# Tuning a minibinder against a DUF2591 protein

The target was a DUF2591 domain-containing protein from Morganellaceae, and the sequence used may cover only one domain of it. Its binding site combined a largely hydrophobic helical surface, an exposed strand edge and neighboring loops.

Target sequence: MNKYTELSDFDINKKVFILNCKDDCIQYKDIKQRTGSLNLFKRQLKASIKYDNEETWEETEWIDFFGHAMAMSLVETNKIAISYVDGIWQCGSGWNVAEDKKLTRAICLAYLLMKDAENEKV

Starting binder, 68 residues: SRRPVVISHEVLRDAFSVAEKMERAVENGDLREFGKLLERLSRERATTEDSRVFYFLLIKDGRKILAQ

All structures and outcomes here were computed rather than measured, so read every effect on binding as a prediction.

In the starting model, the binder's N-terminal loop paired with the target strand at Ile82 and Tyr84. Binder helix 1 ran across target Val75, Met72 and His68 toward Arg43 and Arg34, while helix 3 covered target Tyr84 and Trp89. Each step began from the best design up to that point, called the working design.

## Step 1: R3L

The binder with R3L was predicted to be a comparable hit to the starting design. Binder Arg3, in the N-terminal loop, only grazed target Tyr84 and Val85, and leucine did the same. A hydrophobic side chain probably had little to bury there. The change was not kept.

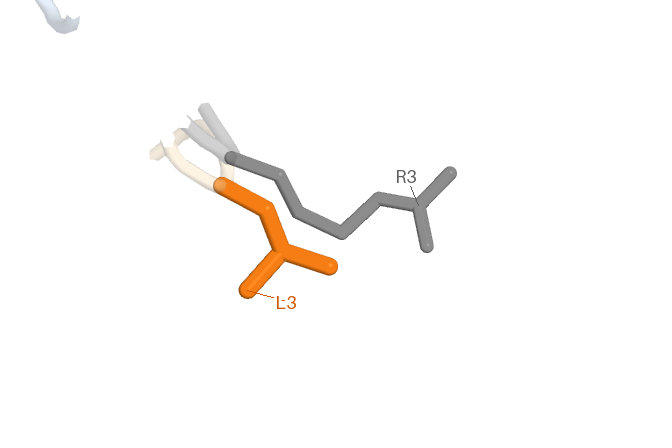
R3L, with the old side chain in gray and the new one in orange; target residues, blue in close-ups, are too distant to appear here. These views use one predicted model apiece and draw its polar contacts as dashes; only those that persist from model to model count as bonds in the text.

## Step 2: F16S

Introduced into the binder, F16S gave a predicted affinity that was severely compromised. Binder Phe16 projected from helix 1 into a pocket lined by target His68, Met72, Leu103, Thr104 and Ile107. With serine, the model found no reliable binding arrangement. A small polar side chain would leave this mostly nonpolar pocket unfilled, which suggested that the ring was an anchor. Phe16 stayed.

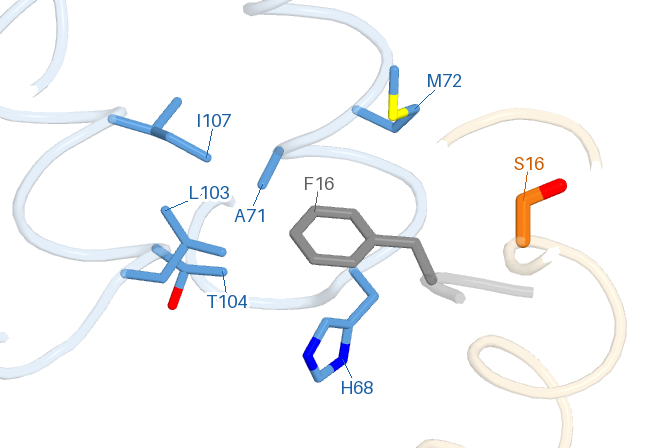
F16S laid onto the earlier design's pose, among target His68, Met72, Leu103, Thr104 and Ile107.

## Step 3: I7V

In the prediction, the I7V variant seemed to bind about as strongly as the working design. Binder Ile7, in the N-terminal loop, shared a backbone hydrogen bond with target Ile82 and rested against both Ile82 and Trp89. Valine, also hydrophobic and beta-branched, preserved all of this, so the extra carbon looked dispensable. Without a gain, Ile7 was retained.

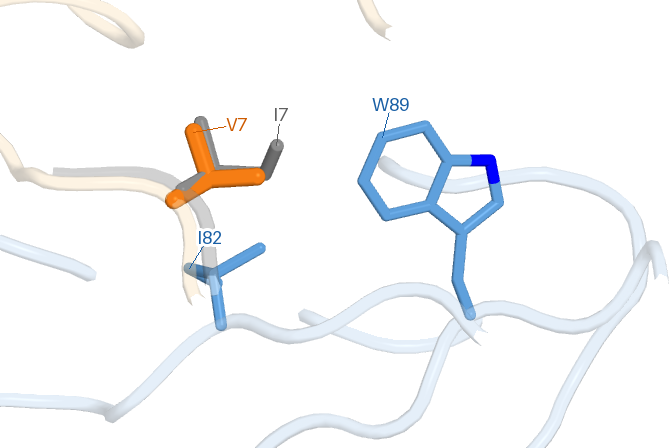
I7V beside target Ile82 and Trp89.

## Step 4: R2N, R3L, I7M and E23S

With R2N, R3L, I7M and E23S, computed binding came out far weaker than for the working design. The variant had no dependable pose and was dropped.

The binder's Arg2 and Arg3 had been peripheral, but its Glu23, on helix 1, had formed a salt bridge with target Arg43 and hydrogen bonds with the side chain and backbone of target His68. Serine lacks the charge and reach for that role. However, methionine may also have disturbed the fit of binder position 7 against target Ile82 and Trp89, so the cause was not isolated.

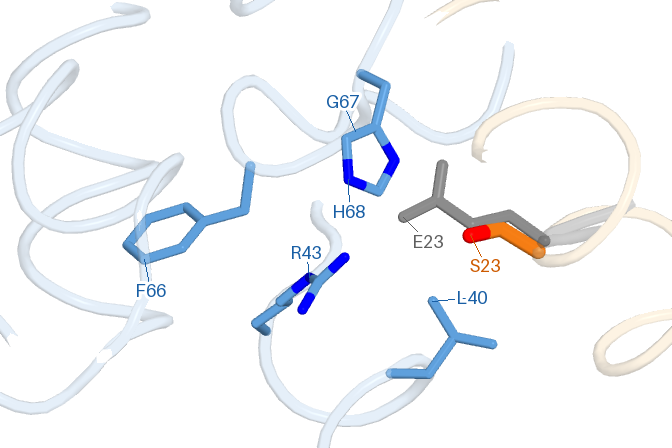
E23S with target Leu40, Arg43, Phe66, Gly67 and His68.

## Step 5: H9Y

Predicted binding with H9Y improved. Binder His9, early in helix 1, lay against target Val75 and Lys79 and hydrogen-bonded to the backbone of Ile80. Tyrosine made the same contacts, so these alone did not explain the gain. Its larger ring may have covered the valine and the lysine's carbon chain more fully while still offering a hydrogen bond donor. H9Y entered the working design.

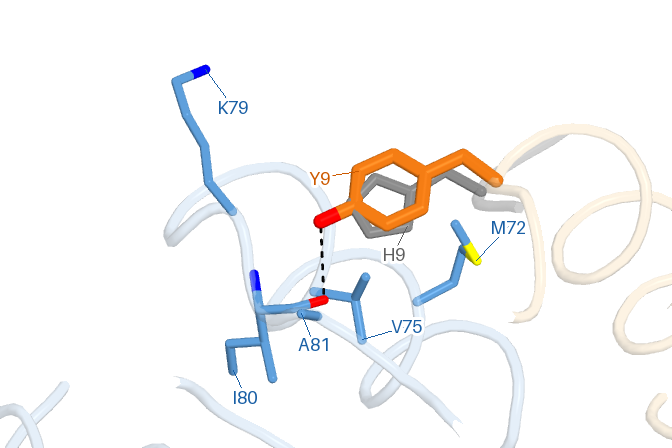
H9Y near target Met72, Val75, Lys79 and Ile80.

## Step 6: V53I

V53I appeared to have no real effect on modelled binding. Binder Val53, on helix 3, leaned on target Tyr84, and the slightly larger isoleucine found no additional partner. Elsewhere, binder Tyr9 picked up contact with target Glu76, to no evident benefit. Val53 remained.

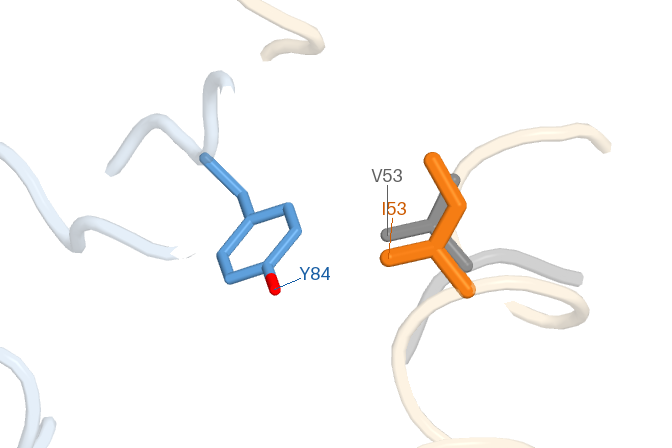
V53I against target Tyr84.

## Step 7: R2K, V6E, Y9L and L37E

The binder with R2K, V6E, Y9L and L37E was a much weaker predicted hit than the working design. Binder Leu9 touched target Met72, giving up tyrosine's packing against Val75 and Lys79 and its hydrogen bond to the Ile80 backbone, a bond that a leucine side chain cannot make.

Binder positions 2 and 6 stayed at the fringe. Position 37, on helix 2, had no persistent target contact, though replacing its leucine with a charge could have destabilized the binder's own fold. Either effect might have contributed, and the set was discarded.

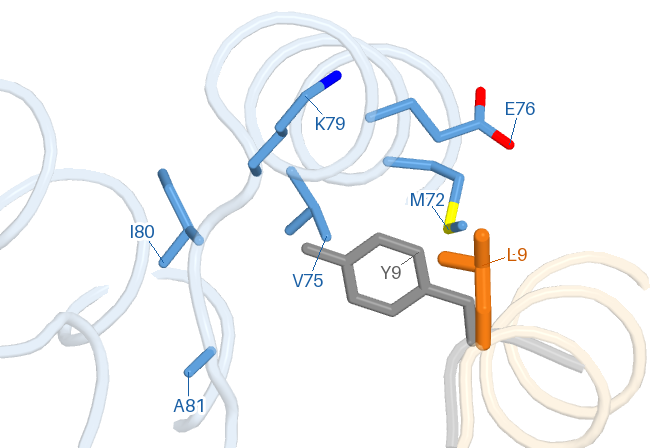
Y9L with target Met72, Val75, Glu76, Lys79 and Ile80.

## Step 8: E20D

Once introduced, E20D left the computed affinity compromised. In the working design, Glu20 on helix 1 hydrogen-bonded to the backbone of target His68. Aspartate only brushed target His68 and Ala69. It has the same charge but is a methylene shorter, and in this setting it apparently could not reach. New packing between binder Glu23 and target His68 did not compensate, and the variant was set aside.

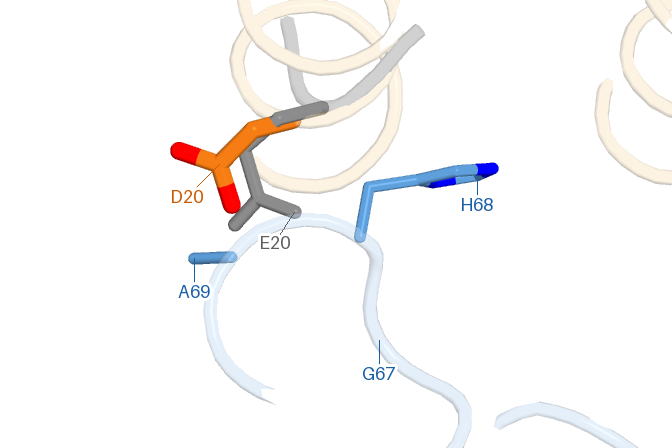
E20D beside target Gly67, His68 and Ala69.

## Step 9: V5M, Y9H, F16Y and E27S

The variant with V5M, Y9H, F16Y and E27S seemed, by prediction, to bind far less strongly than the working design. It could not be placed on the target with confidence and was not kept.

Y9H undid an earlier gain, and F16Y added a hydroxyl to a ring that had sat in a mostly nonpolar pocket. E27S removed a helix 1 side chain that paired with target Arg34 and lay over Leu40 and Phe41. V5M altered a loop residue that bonded to target Tyr84 through its backbone. Their shares of the loss could not be separated.

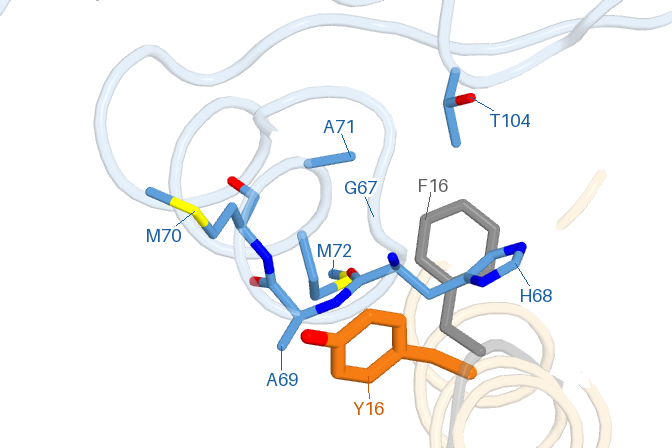
F16Y laid onto the earlier design's pose, near target His68, Ala71, Met72 and Thr104.

## Step 10: R2K, Y9L, A19Y and Q68S

With R2K, Y9L, A19Y and Q68S, modelled binding came out much weaker than for the working design. Binder Leu9 again traded tyrosine's contacts for target Met72. Binder Tyr19 touched target His68, as alanine had, but with much more bulk, while the changes near the chain ends involved little target contact.

Other contacts shifted too: binder Ile7 lost target Trp89, and binder Glu23 left target Leu40 and engaged His68 more closely. The repeated loss cast suspicion on Y9L, although crowding by Tyr19 was also plausible. Nothing was carried forward.

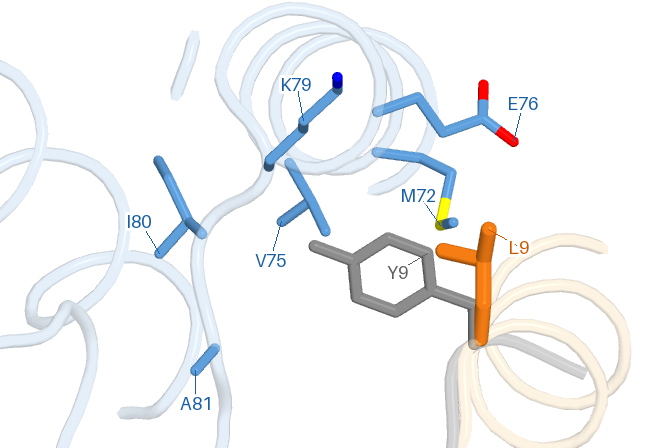
Y9L among target Met72, Val75, Lys79, Ile80 and Ala81.

## Step 11: R2N, Y9L, E23H and V53M

Predicted binding with R2N, Y9L, E23H and V53M worsened sharply. No convincing complex emerged, leaving only the old contacts to interpret. Histidine could not supply the negative charge that binder Glu23 had presented to target Arg43, and Y9L again removed the ring beside target Val75 and Lys79. Both were likely liabilities, though effects from the loop change or from methionine near target Tyr84 could not be excluded. The working design stood.

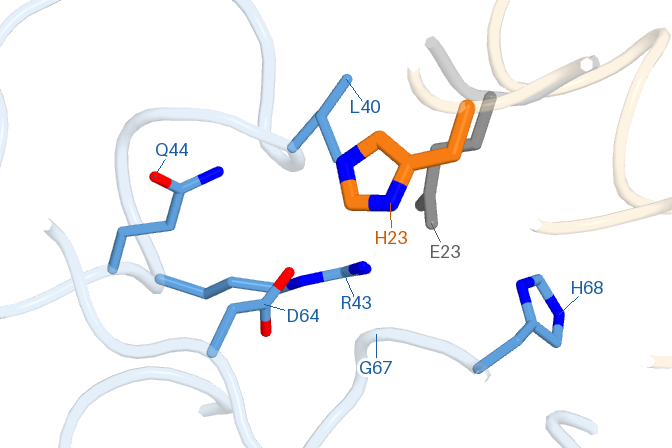
E23H with target Leu40, Arg43, Gln44, Asp64 and His68.

## Step 12: V5F, L12W, A19H and E23Y

Together, V5F, L12W, A19H and E23Y appeared to impair computed binding greatly. The model gave no trustworthy pose. Binder Leu12, on helix 1, had nestled among target Met72, Val75 and Ile82, where tryptophan may not have fitted. The other changes also added bulk, and E23Y removed the charge facing target Arg43. Overcrowding was a reasonable but unproven explanation, and the set was rejected.

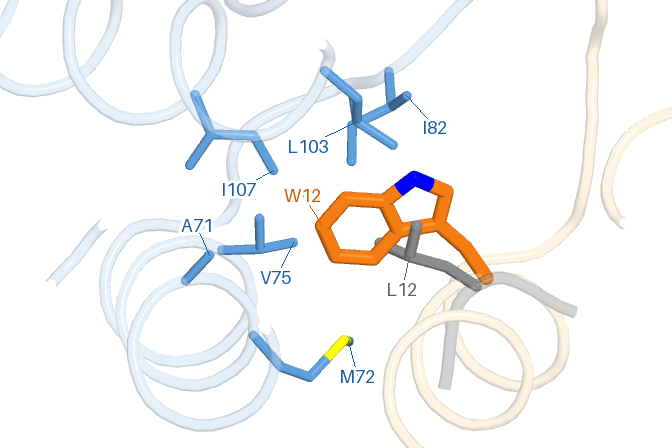
L12W laid onto the earlier design's pose, among target Met72, Val75, Ile82, Leu103 and Ile107.

## Step 13: S1N, F16L, A19N and E27W

The binder with S1N, F16L, A19N and E27W was expected to be a far weaker hit than the working design. Its position on the target was unresolved. Leucine kept binder position 16 hydrophobic but probably filled the pocket less well than a flat ring. A19N put a larger, polar group beside target His68, and E27W removed the partner of target Arg34. Binder Ser1 had only skimmed target Asp86, making the helix 1 changes the likelier causes. None was adopted.

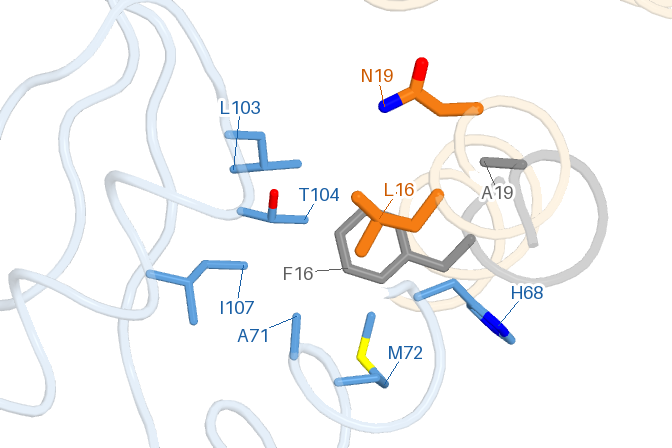
F16L and A19N with target His68, Met72, Leu103, Thr104 and Ile107.

## Step 14: F54V

Introduced into the binder, F54V gave a greatly improved predicted affinity. Binder Phe54, on helix 3, had pressed against target Trp89 and Leu103, whereas valine hardly reached Trp89.

The new contacts appeared along binder helix 1: Tyr9 packed against target Ile80, Glu20 hydrogen-bonded to the backbone of target Ala69, and Glu27 hydrogen-bonded to target Gln44. One reading was that the bulky, rigid ring had kept the rest of the binder from seating well. A side chain can touch the target and still carry a net cost. F54V joined the working design.

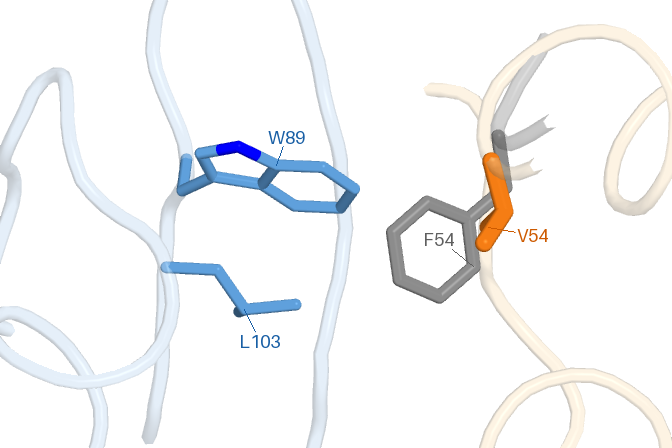
F54V beside target Trp89 and Leu103.

## Step 15: S17A, A19G, E20D and L57H

The variant with S17A, A19G, E20D and L57H seemed, in the model, to bind more strongly than the working design. On helix 3, binder His57 kept leucine's packing against target Tyr84 and Trp89 and added a hydrogen bond to Tyr84. On helix 1, the backbone of Gly19 hydrogen-bonded to target His68, and position 17 stayed clear of the target. Binder Asp20 still touched target Ala69 but lost the bond to its backbone.

Binder Glu23 also settled against target Gly67 and His68 and was no longer near the like charge of target Asp64. Binder Val53 gained target Trp89, while binder Glu27 lost target Leu40.

E20D had been unfavorable alone, so either its cost was outweighed or the new surroundings suited a shorter side chain. No single change could take the credit, and all four were carried forward.

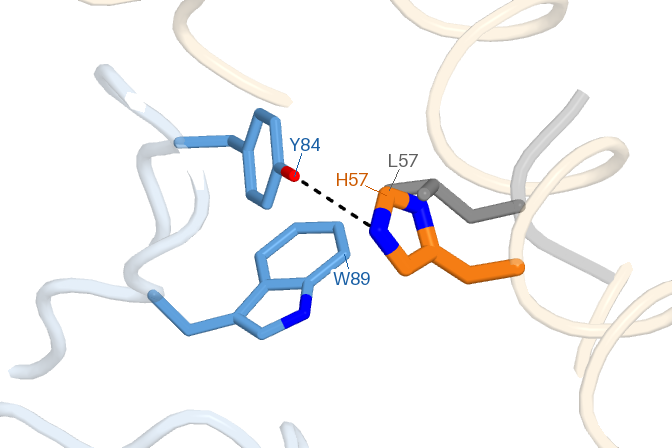
L57H against target Tyr84 and Trp89.

## Step 16: V53I

With V53I, predicted binding came out about equal to that of the working design. Binder Val53 now reached both target Tyr84 and Trp89, and isoleucine did likewise. As in step 6, either branched side chain seemed adequate for this aromatic surface, and valine stayed.

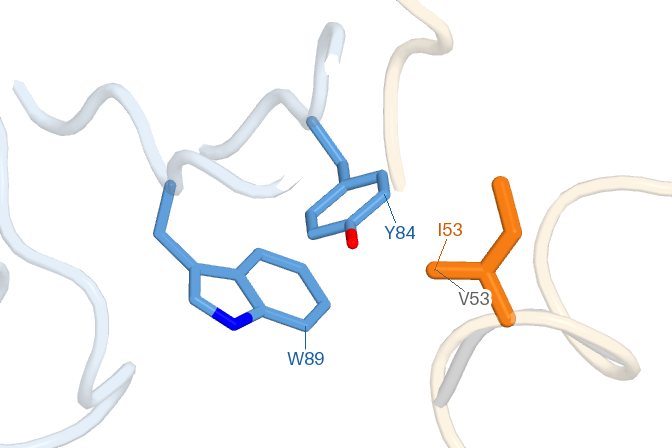
V53I next to target Tyr84 and Trp89.

## Step 17: V54M

Computed binding with V54M held. Unlike binder Val54, methionine packed against target Trp89 and Leu103, as phenylalanine once had. Touching these residues was therefore unlikely to have been the problem with Phe54; the ring's bulk and rigidity were a better guess.

Binder Tyr9 also shifted, leaving target Val75, Lys79 and its bond to Ile80 to pack against Met72 and Glu76 and hydrogen-bond to the latter. Tyrosine thus seemed to have an alternative placement that also used its hydroxyl. V54M was not kept.

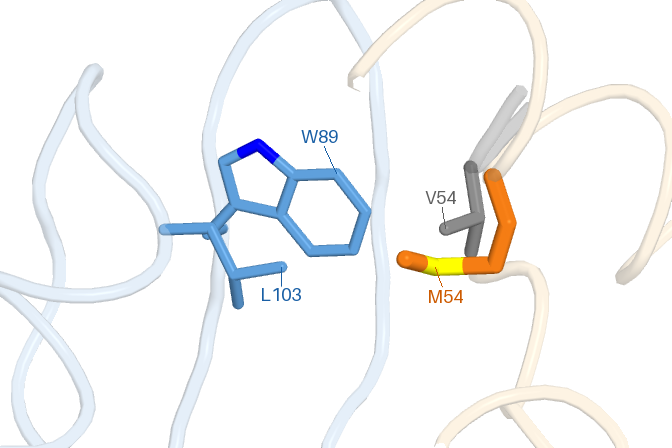
V54M with target Trp89 and Leu103.

## The resulting design

The best design was the one from step 15, carrying H9Y, S17A, A19G, E20D, F54V and L57H. It was predicted to bind far better than the start, with a confidently modelled interface.

Final sequence: SRRPVVISYEVLRDAFAVGDKMERAVENGDLREFGKLLERLSRERATTEDSRVVYFHLIKDGRKILAQ

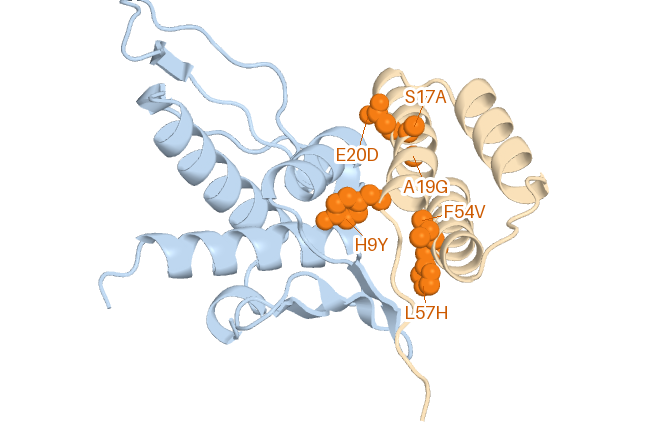
The final complex, with the target in pale blue, the binder in pale orange and side chains that differ from the start as orange spheres.

## What this target wants from a binder

The predictions favored a hydrophobic center on binder helix 1, with Phe16 in the pocket between target His68, Met72 and Leu103, and Leu12 alongside. Tyrosine was preferred at position 9, where it combined packing with a hydrogen bond. Around this center, binder Arg13, Glu23 and Glu27 complemented target Glu76, Arg43 and Arg34 respectively, although none of these salt bridges was tested alone. Every favored design had a small residue at binder position 19, facing target His68.

The binder's N-terminal loop held the target strand through backbone bonds from positions 5 and 7, with isoleucine or valine suiting position 7. On helix 3, the models favored valine or isoleucine at 53 and valine or methionine at 54. Histidine at 57 both packed and hydrogen-bonded as part of a favorable group of changes.

The predictions argued most directly against serine at binder position 16 and phenylalanine at 54, and against shortening Glu20 alone in the setting tested. Leucine at 9, extra bulk at 12 or 19, other replacements for Phe16 and loss of the acids at 23 or 27 also looked worth avoiding, though that evidence came only from combined changes.